The target is a carboxymuconolactone decarboxylase family protein from Salinimicrobium.

Target sequence: MEEKIQHSKFTLCAIKGIQELDNCLDHCTIERSLLELIKLRASQIYDCEQCREMHTREARTTGYTLQRLFALKNWRESDEFNDREKAALAWTEAITSSSRQAAVDILHDDIRKIFDEQELVAITMAVTTVDSWSRLSLTVRSFEDLADVGE

Starting minibinder: MPENMTEEEIEELIEEIVEEVVEELQRDKLRANGLPPDAPNANISIRIQFAAEMLRRLLRPILRALARR

Modelled complex:
Amino acid sequence: MEEKIQHSKFTLCAIKGIQELDNCLDHCTIERSLLELIKLRASQIYDCEQCREMHTREARTTGYTLQRLFALKNWRESDEFNDREKAALAWTEAITSSSRQAAVDILHDDIRKIFDEQELVAITMAVTTVDSWSRLSLTVRSFEDLADVGE
Amino acid sequence: MPENMTEEEIEELIEEIVEEVVEELQRDKLRANGLPPDAPNANISIRIQFAAEMLRRLLRPILRALARR
């Protein structure tokens, strides 16, 4: 028992670390509904099904209607999101872009009119937590796919 | 250390590890919100349930590989 737990120590530490980062976000100045919107958008970008299911549920607990959540993939063209929400979504897409350095440089001055430094760190870390879970989900799926190959 | 663990023993170990981690995560969340670590009737959050399921899925192949050694 104890030796098996010792071999799993890194995995346990990693899971606790990701969850603790998420706990820290509960204490930032950004409203929870906006953080959950950001996380749901990141889940769509990373195409993580389990992440999307979880963050859809979380967003609904903060009062988002199904209509607003349906519009999220097309938020730029939608009237369902205000300027603060659109700014956060633009930043989310910029920092997840394959050309993120250029995208961030373009947005930086405009985004700073809406969010201060600590708020941008919080938005960025919200995206980072989803990225972390998404990468772990891919890793788990690779283990499950290899089992089907038959060793 | 016992060798050649059965699948049933592996699943039982996973459940024990996951239960302990879930309790730790729940206490940490309560403390972070300024609540007593033994606050009653707190539902296990969606995020903690998600973390627990990810942990089960990660532990299973790891422990199976160790049992084959």

All structures and binding outcomes here are computed predictions, not laboratory measurements.

## Positions 2, 16, 46 and 57

How does the starting binder fare with P2A, E16I, I46K and R57H together?

Prediction: The variant ranks lower and cannot be placed reliably. In the parent's second helix, Ile46 rests against target Met54, Arg57 and Glu58, while the binder's own Arg57 pairs with target Glu144. The other replaced residues contribute little contact, but no single replacement can be blamed.

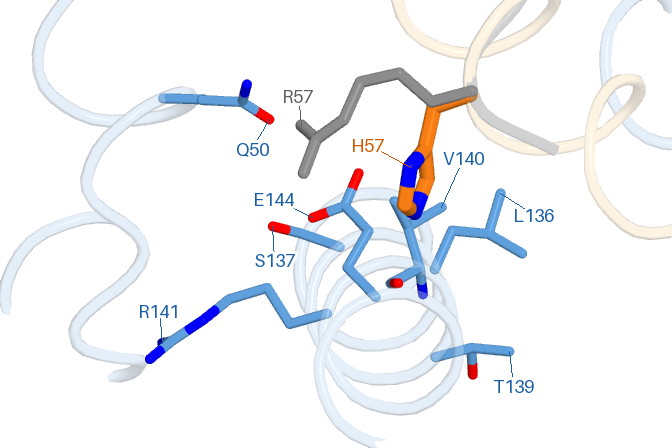
R57H overlaid on the parent's pose near target Gln50, Val140 and Glu144, with the old side chain gray, the new orange and target residues blue. Only one of the repeated predictions is pictured each time, with dashes for its possible hydrogen bonds; some don't hold up in repeat predictions, and the text doesn't count them.

## Position 1

What does M1S do at the binder's N-terminus?

Prediction: It ranks higher and joins the parent. Neither methionine nor serine holds a steady target contact. Binder Glu24 gains packing against target Lys16, but the contacts offer no clear explanation.

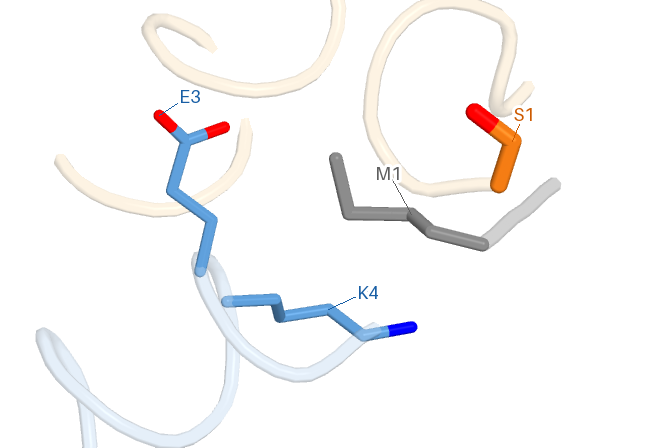
M1S near target Glu3 and Lys4.

## Position 50

What follows from F50Y, in the second helix?

Prediction: The ranking drops. Binder Phe50 nestles among target Gln50, Cys51, Met54 and Trp133, and tyrosine loses the Cys51 contact. Its added hydroxyl may fit this largely nonpolar pocket poorly.

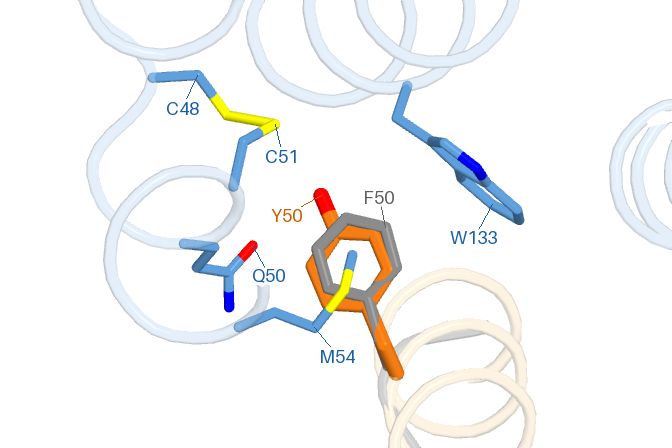
F50Y among target Gln50, Cys51, Met54 and Trp133.

## Position 47

How does R47N, also in the second helix, compare?

Prediction: It ranks about level, so the parent stays. Binder Arg47 forms salt bridges with target Asp22, Asp26 and Glu58, whereas asparagine just hydrogen-bonds to Asp22. Arginine also lies near target Arg32 and Lys39, so repulsion may offset its attractions.

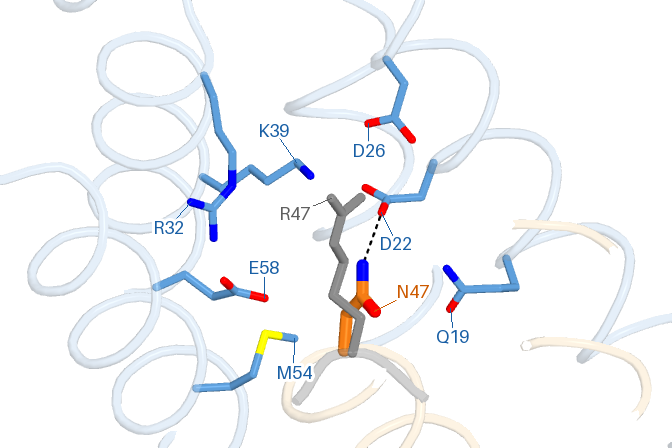
R47N with target Asp22, Asp26, Arg32, Lys39 and Glu58.

## Position 57

What happens with R57V, midway along the second helix?

Prediction: The variant ranks far lower. Valine still touches target Val140 but gives up arginine's hydrogen bond to target Gln50 and salt bridge to Glu144. Distant contacts vanish too, including binder Leu55 against target Ile15, so the cause need not be local.

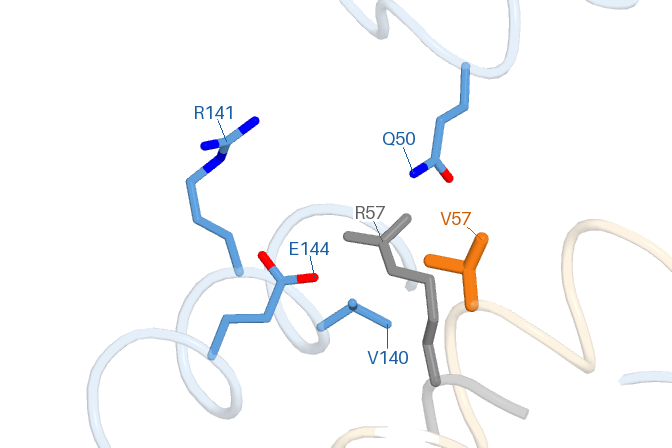
R57V beside target Gln50, Val140 and Glu144.

## Position 55

What is the effect of L55D in the same helix?

Prediction: It ranks far lower, with no dependable bound arrangement. Binder Leu55 lies against target Leu12 and Ile15. Burying a carboxylate against these hydrocarbon side chains is probably costly.

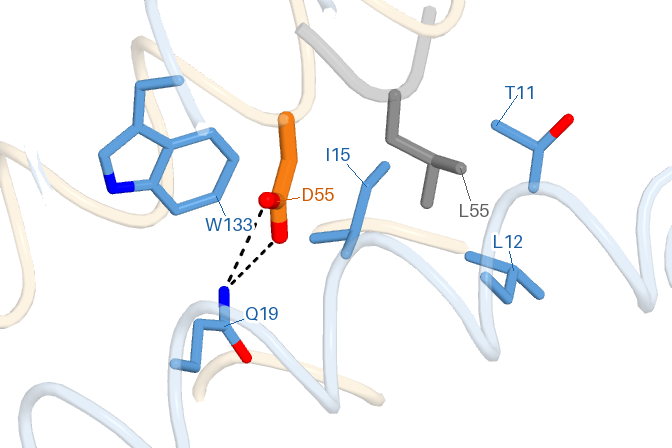
L55D facing target Leu12 and Ile15.

## Position 57 again

How does the binder respond to R57A?

Prediction: The ranking hardly moves, and the parent is retained. Like valine, alanine keeps only the contact with target Val140, so arginine's polar bonds appear dispensable. Valine's penalty may instead come from its branched shape, which suits helices less well.

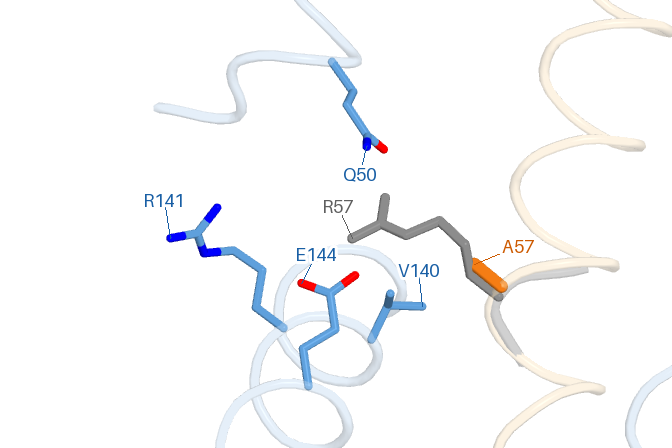
R57A beside target Gln50, Val140 and Glu144.

## Position 33

What does N33R do at the end of the first helix?

Prediction: This variant ranks far higher and becomes the parent. Asparagine only grazes target Asp26 and His27. Arginine forms a salt bridge with Asp26 and lies against target Arg32, despite their shared charge. Binder Lys29 gains bonds to target Asp22, while binder Arg47 releases Asp26. The helix end seems better anchored on this acidic patch.

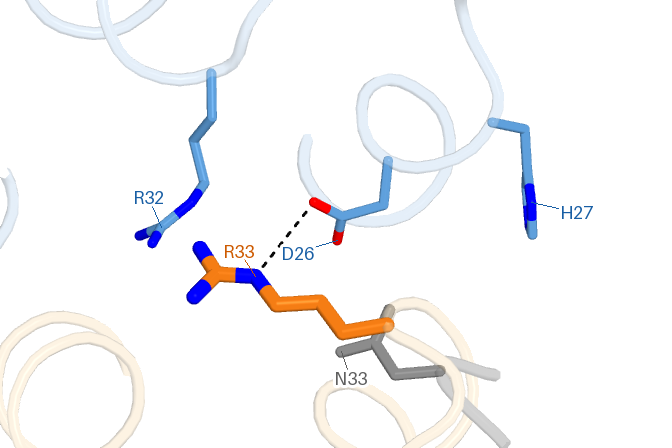
N33R with target Asp26, His27 and Arg32.

## Position 25

Does L25M, in the first helix, change the ranking?

Prediction: Not appreciably, and leucine stays. Both side chains lean on target Lys16 and Gln19, suggesting that either nonpolar residue can fill this space.

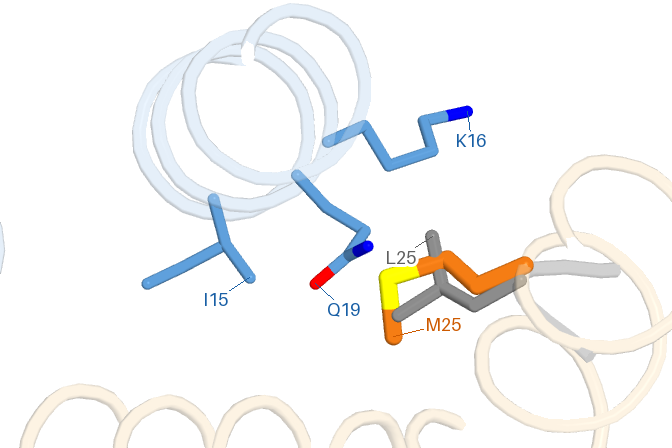
L25M against target Lys16 and Gln19.

## Positions 16, 29, 47 and 48

What comes of combining E16F, K29T, R47N and I48Y?

Prediction: The combination ranks far lower, and its placement is uncertain. It removes the salt bridges from binder Glu16 to target Lys4, binder Lys29 to target Asp22 and Asp26, and binder Arg47 to target Asp22 and Glu58. It also enlarges binder Ile48, next to target Gln19. R47N was neutral in an earlier parent, but these effects cannot be separated.

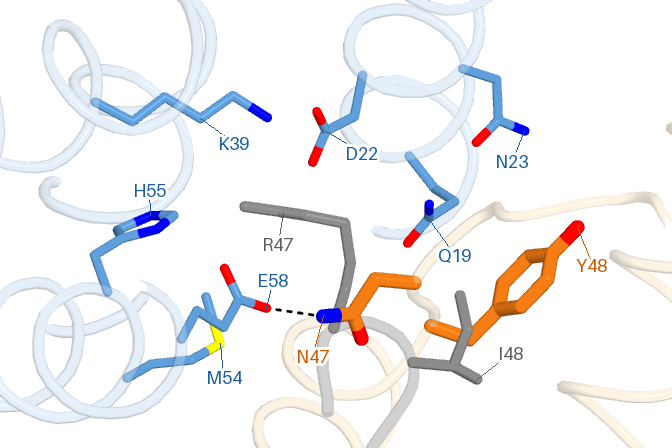
R47N and I48Y near target Gln19, Asp22 and Glu58.

## Position 29

How does K29R fare in the first helix?

Prediction: It ranks far lower. Binder Lys29 bridges target Asp22 and Asp26 and hydrogen-bonds to the Asp22 backbone. Arginine merely brushes target Asn23, and binder Ala32 and Arg33 lose packing too. The charge is unchanged, so lysine's smaller tip probably fits where a broad guanidinium group does not.

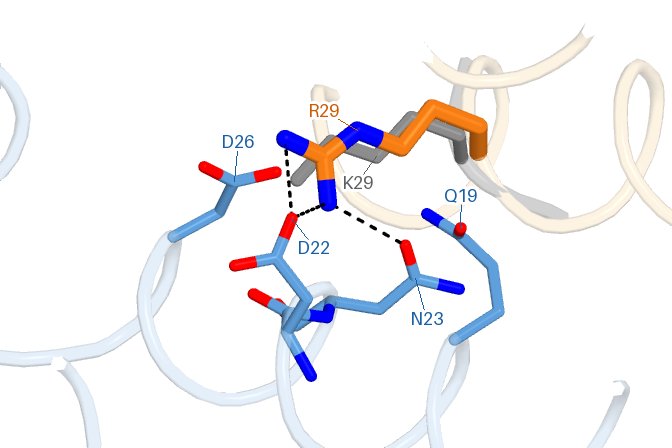
K29R with target Asp22, Asn23 and Asp26.

## Position 43

What about N43S, near the start of the second helix?

Prediction: The ranking is essentially unchanged, and asparagine stays. Binder Asn43 hydrogen-bonds to target Thr61 and the Glu58 backbone, which the shorter serine scarcely reaches. Those bonds may matter little, or a new one from binder Arg47 to target His55 may compensate.

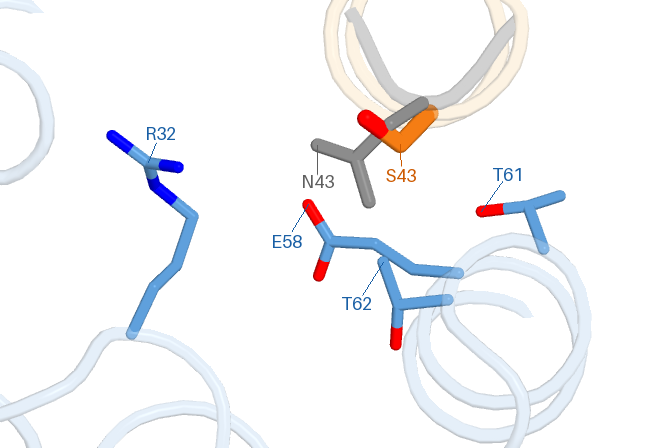
N43S near target Glu58 and Thr61.

## Position 32

What does A32S bring to the first helix?

Prediction: It ranks alongside the parent and is not adopted. Serine keeps alanine's contacts with target Asn23 and Asp26 and adds a hydrogen bond to Asp26. That bond may only replace one with water.

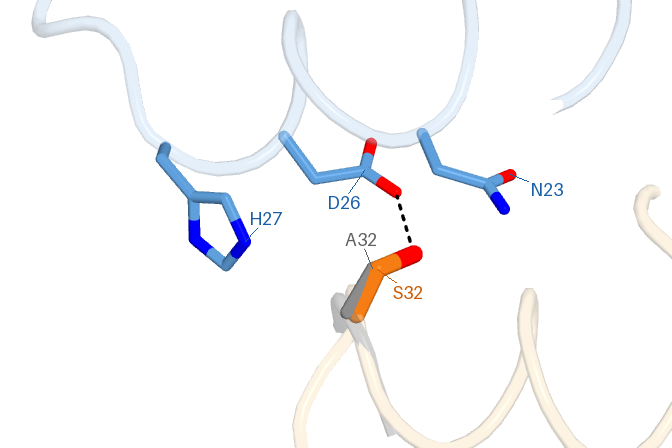
A32S beside target Asn23 and Asp26.

## Position 66

How does L66F, near the C-terminus, compare?

Prediction: The variant ranks much the same, so the parent stands. Leucine and phenylalanine both meet target His7, and the aromatic ring offers no evident advantage.

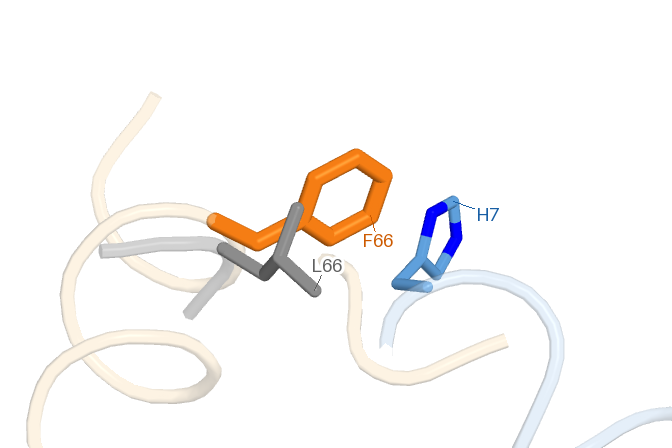
L66F beside target His7.

## Positions 17, 28, 33 and 53

What happens with I17L, D28M, R33Q and E53N together?

Prediction: The set ranks lower. Binder Leu17 loses isoleucine's close fit against target Ile5 and Leu12. Binder Gln33 lacks the salt bridge to target Asp26, and binder Lys29 lets go of target Asp22. Binder Met28 gains contact with target Lys16 and Glu20, while position 53 hardly participates either way. The losses plausibly outweigh the gain, though no replacement is isolated.

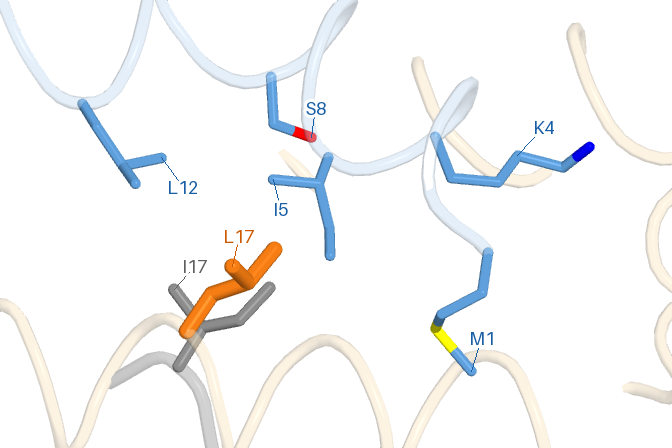
I17L near target Ile5, Ser8 and Leu12.

## Positions 2, 28, 32 and 66

How do P2V, D28A, A32S and L66A fare as a group?

Prediction: The variant ranks higher, and the whole set is carried forward. Binder Val2 and Ala66 keep their predecessors' contact with target His7, and binder Ser32 adds its hydrogen bond to target Asp26. Binder Ala28, like aspartate, only skims target Asn23, but removes a negative charge near an acidic surface. Elsewhere, binder Asn43 bonds to target Glu36, and binder Leu59 reaches target Ser8 and Thr11. A32S alone was neutral, and the credit cannot be assigned.

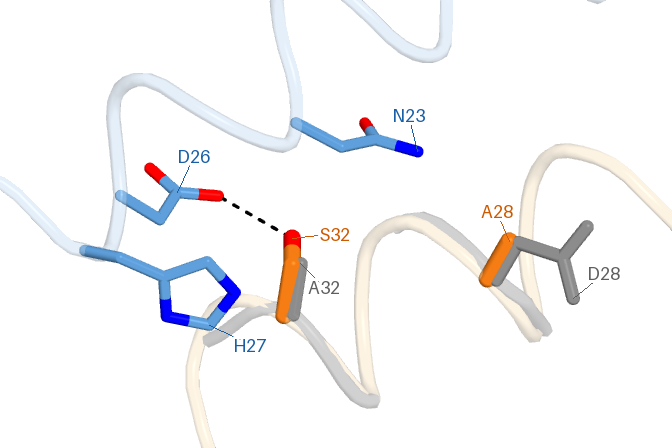
A32S and D28A near target Asn23, Asp26 and His27.

## Position 33 again

What does R33N do in this parent?

Prediction: It ranks far lower. The salt bridge to target Asp26 disappears, and asparagine makes only glancing contact with target His27. Binder Ser32 gains bonds to His27, but binder Lys29 loses target Asp22 and Asn23. This mirrors N33R and suggests that binder Arg33 helps hold Lys29 in place.

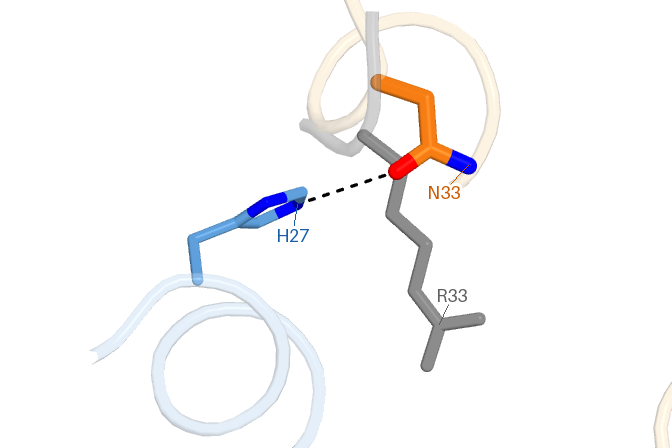
R33N near target His27, with the parent overlaid on the variant's pose.

## What the predictions favor

The best design carries M1S, P2V, D28A, A32S, N33R and L66A. It ranks far higher than the start and has a confidently predicted interface.

Final sequence: SVENMTEEEIEELIEEIVEEVVEELQRAKLRSRGLPPDAPNANISIRIQFAAEMLRRLLRPILRAAARR

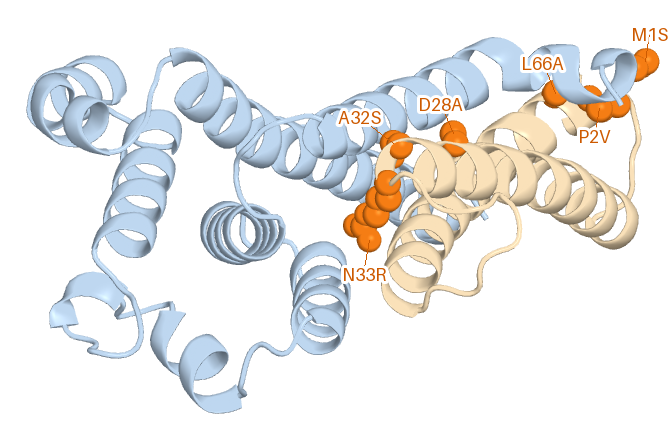
The final complex, with the target pale blue, the binder pale orange and side chains that differ from the start as orange spheres.

The predictions favor a nonpolar face on the binder's second helix, with Phe50 in the pocket of target Cys51, Met54 and Trp133, and Leu55 against target Leu12 and Ile15. Binder Ile17, Met54 and Leu58 extend this surface, though none was tested alone. On the first helix, they favor Lys29 and Arg33 facing the acidic patch of target Asp22 and Asp26.

Binder positions 25, 32, 43, 47 and 66 tolerate the replacements tried singly, and position 57 accepts arginine or alanine. The modelled choices to avoid are tyrosine at 50, aspartate at 55, valine at 57, arginine at 29 and asparagine at 33.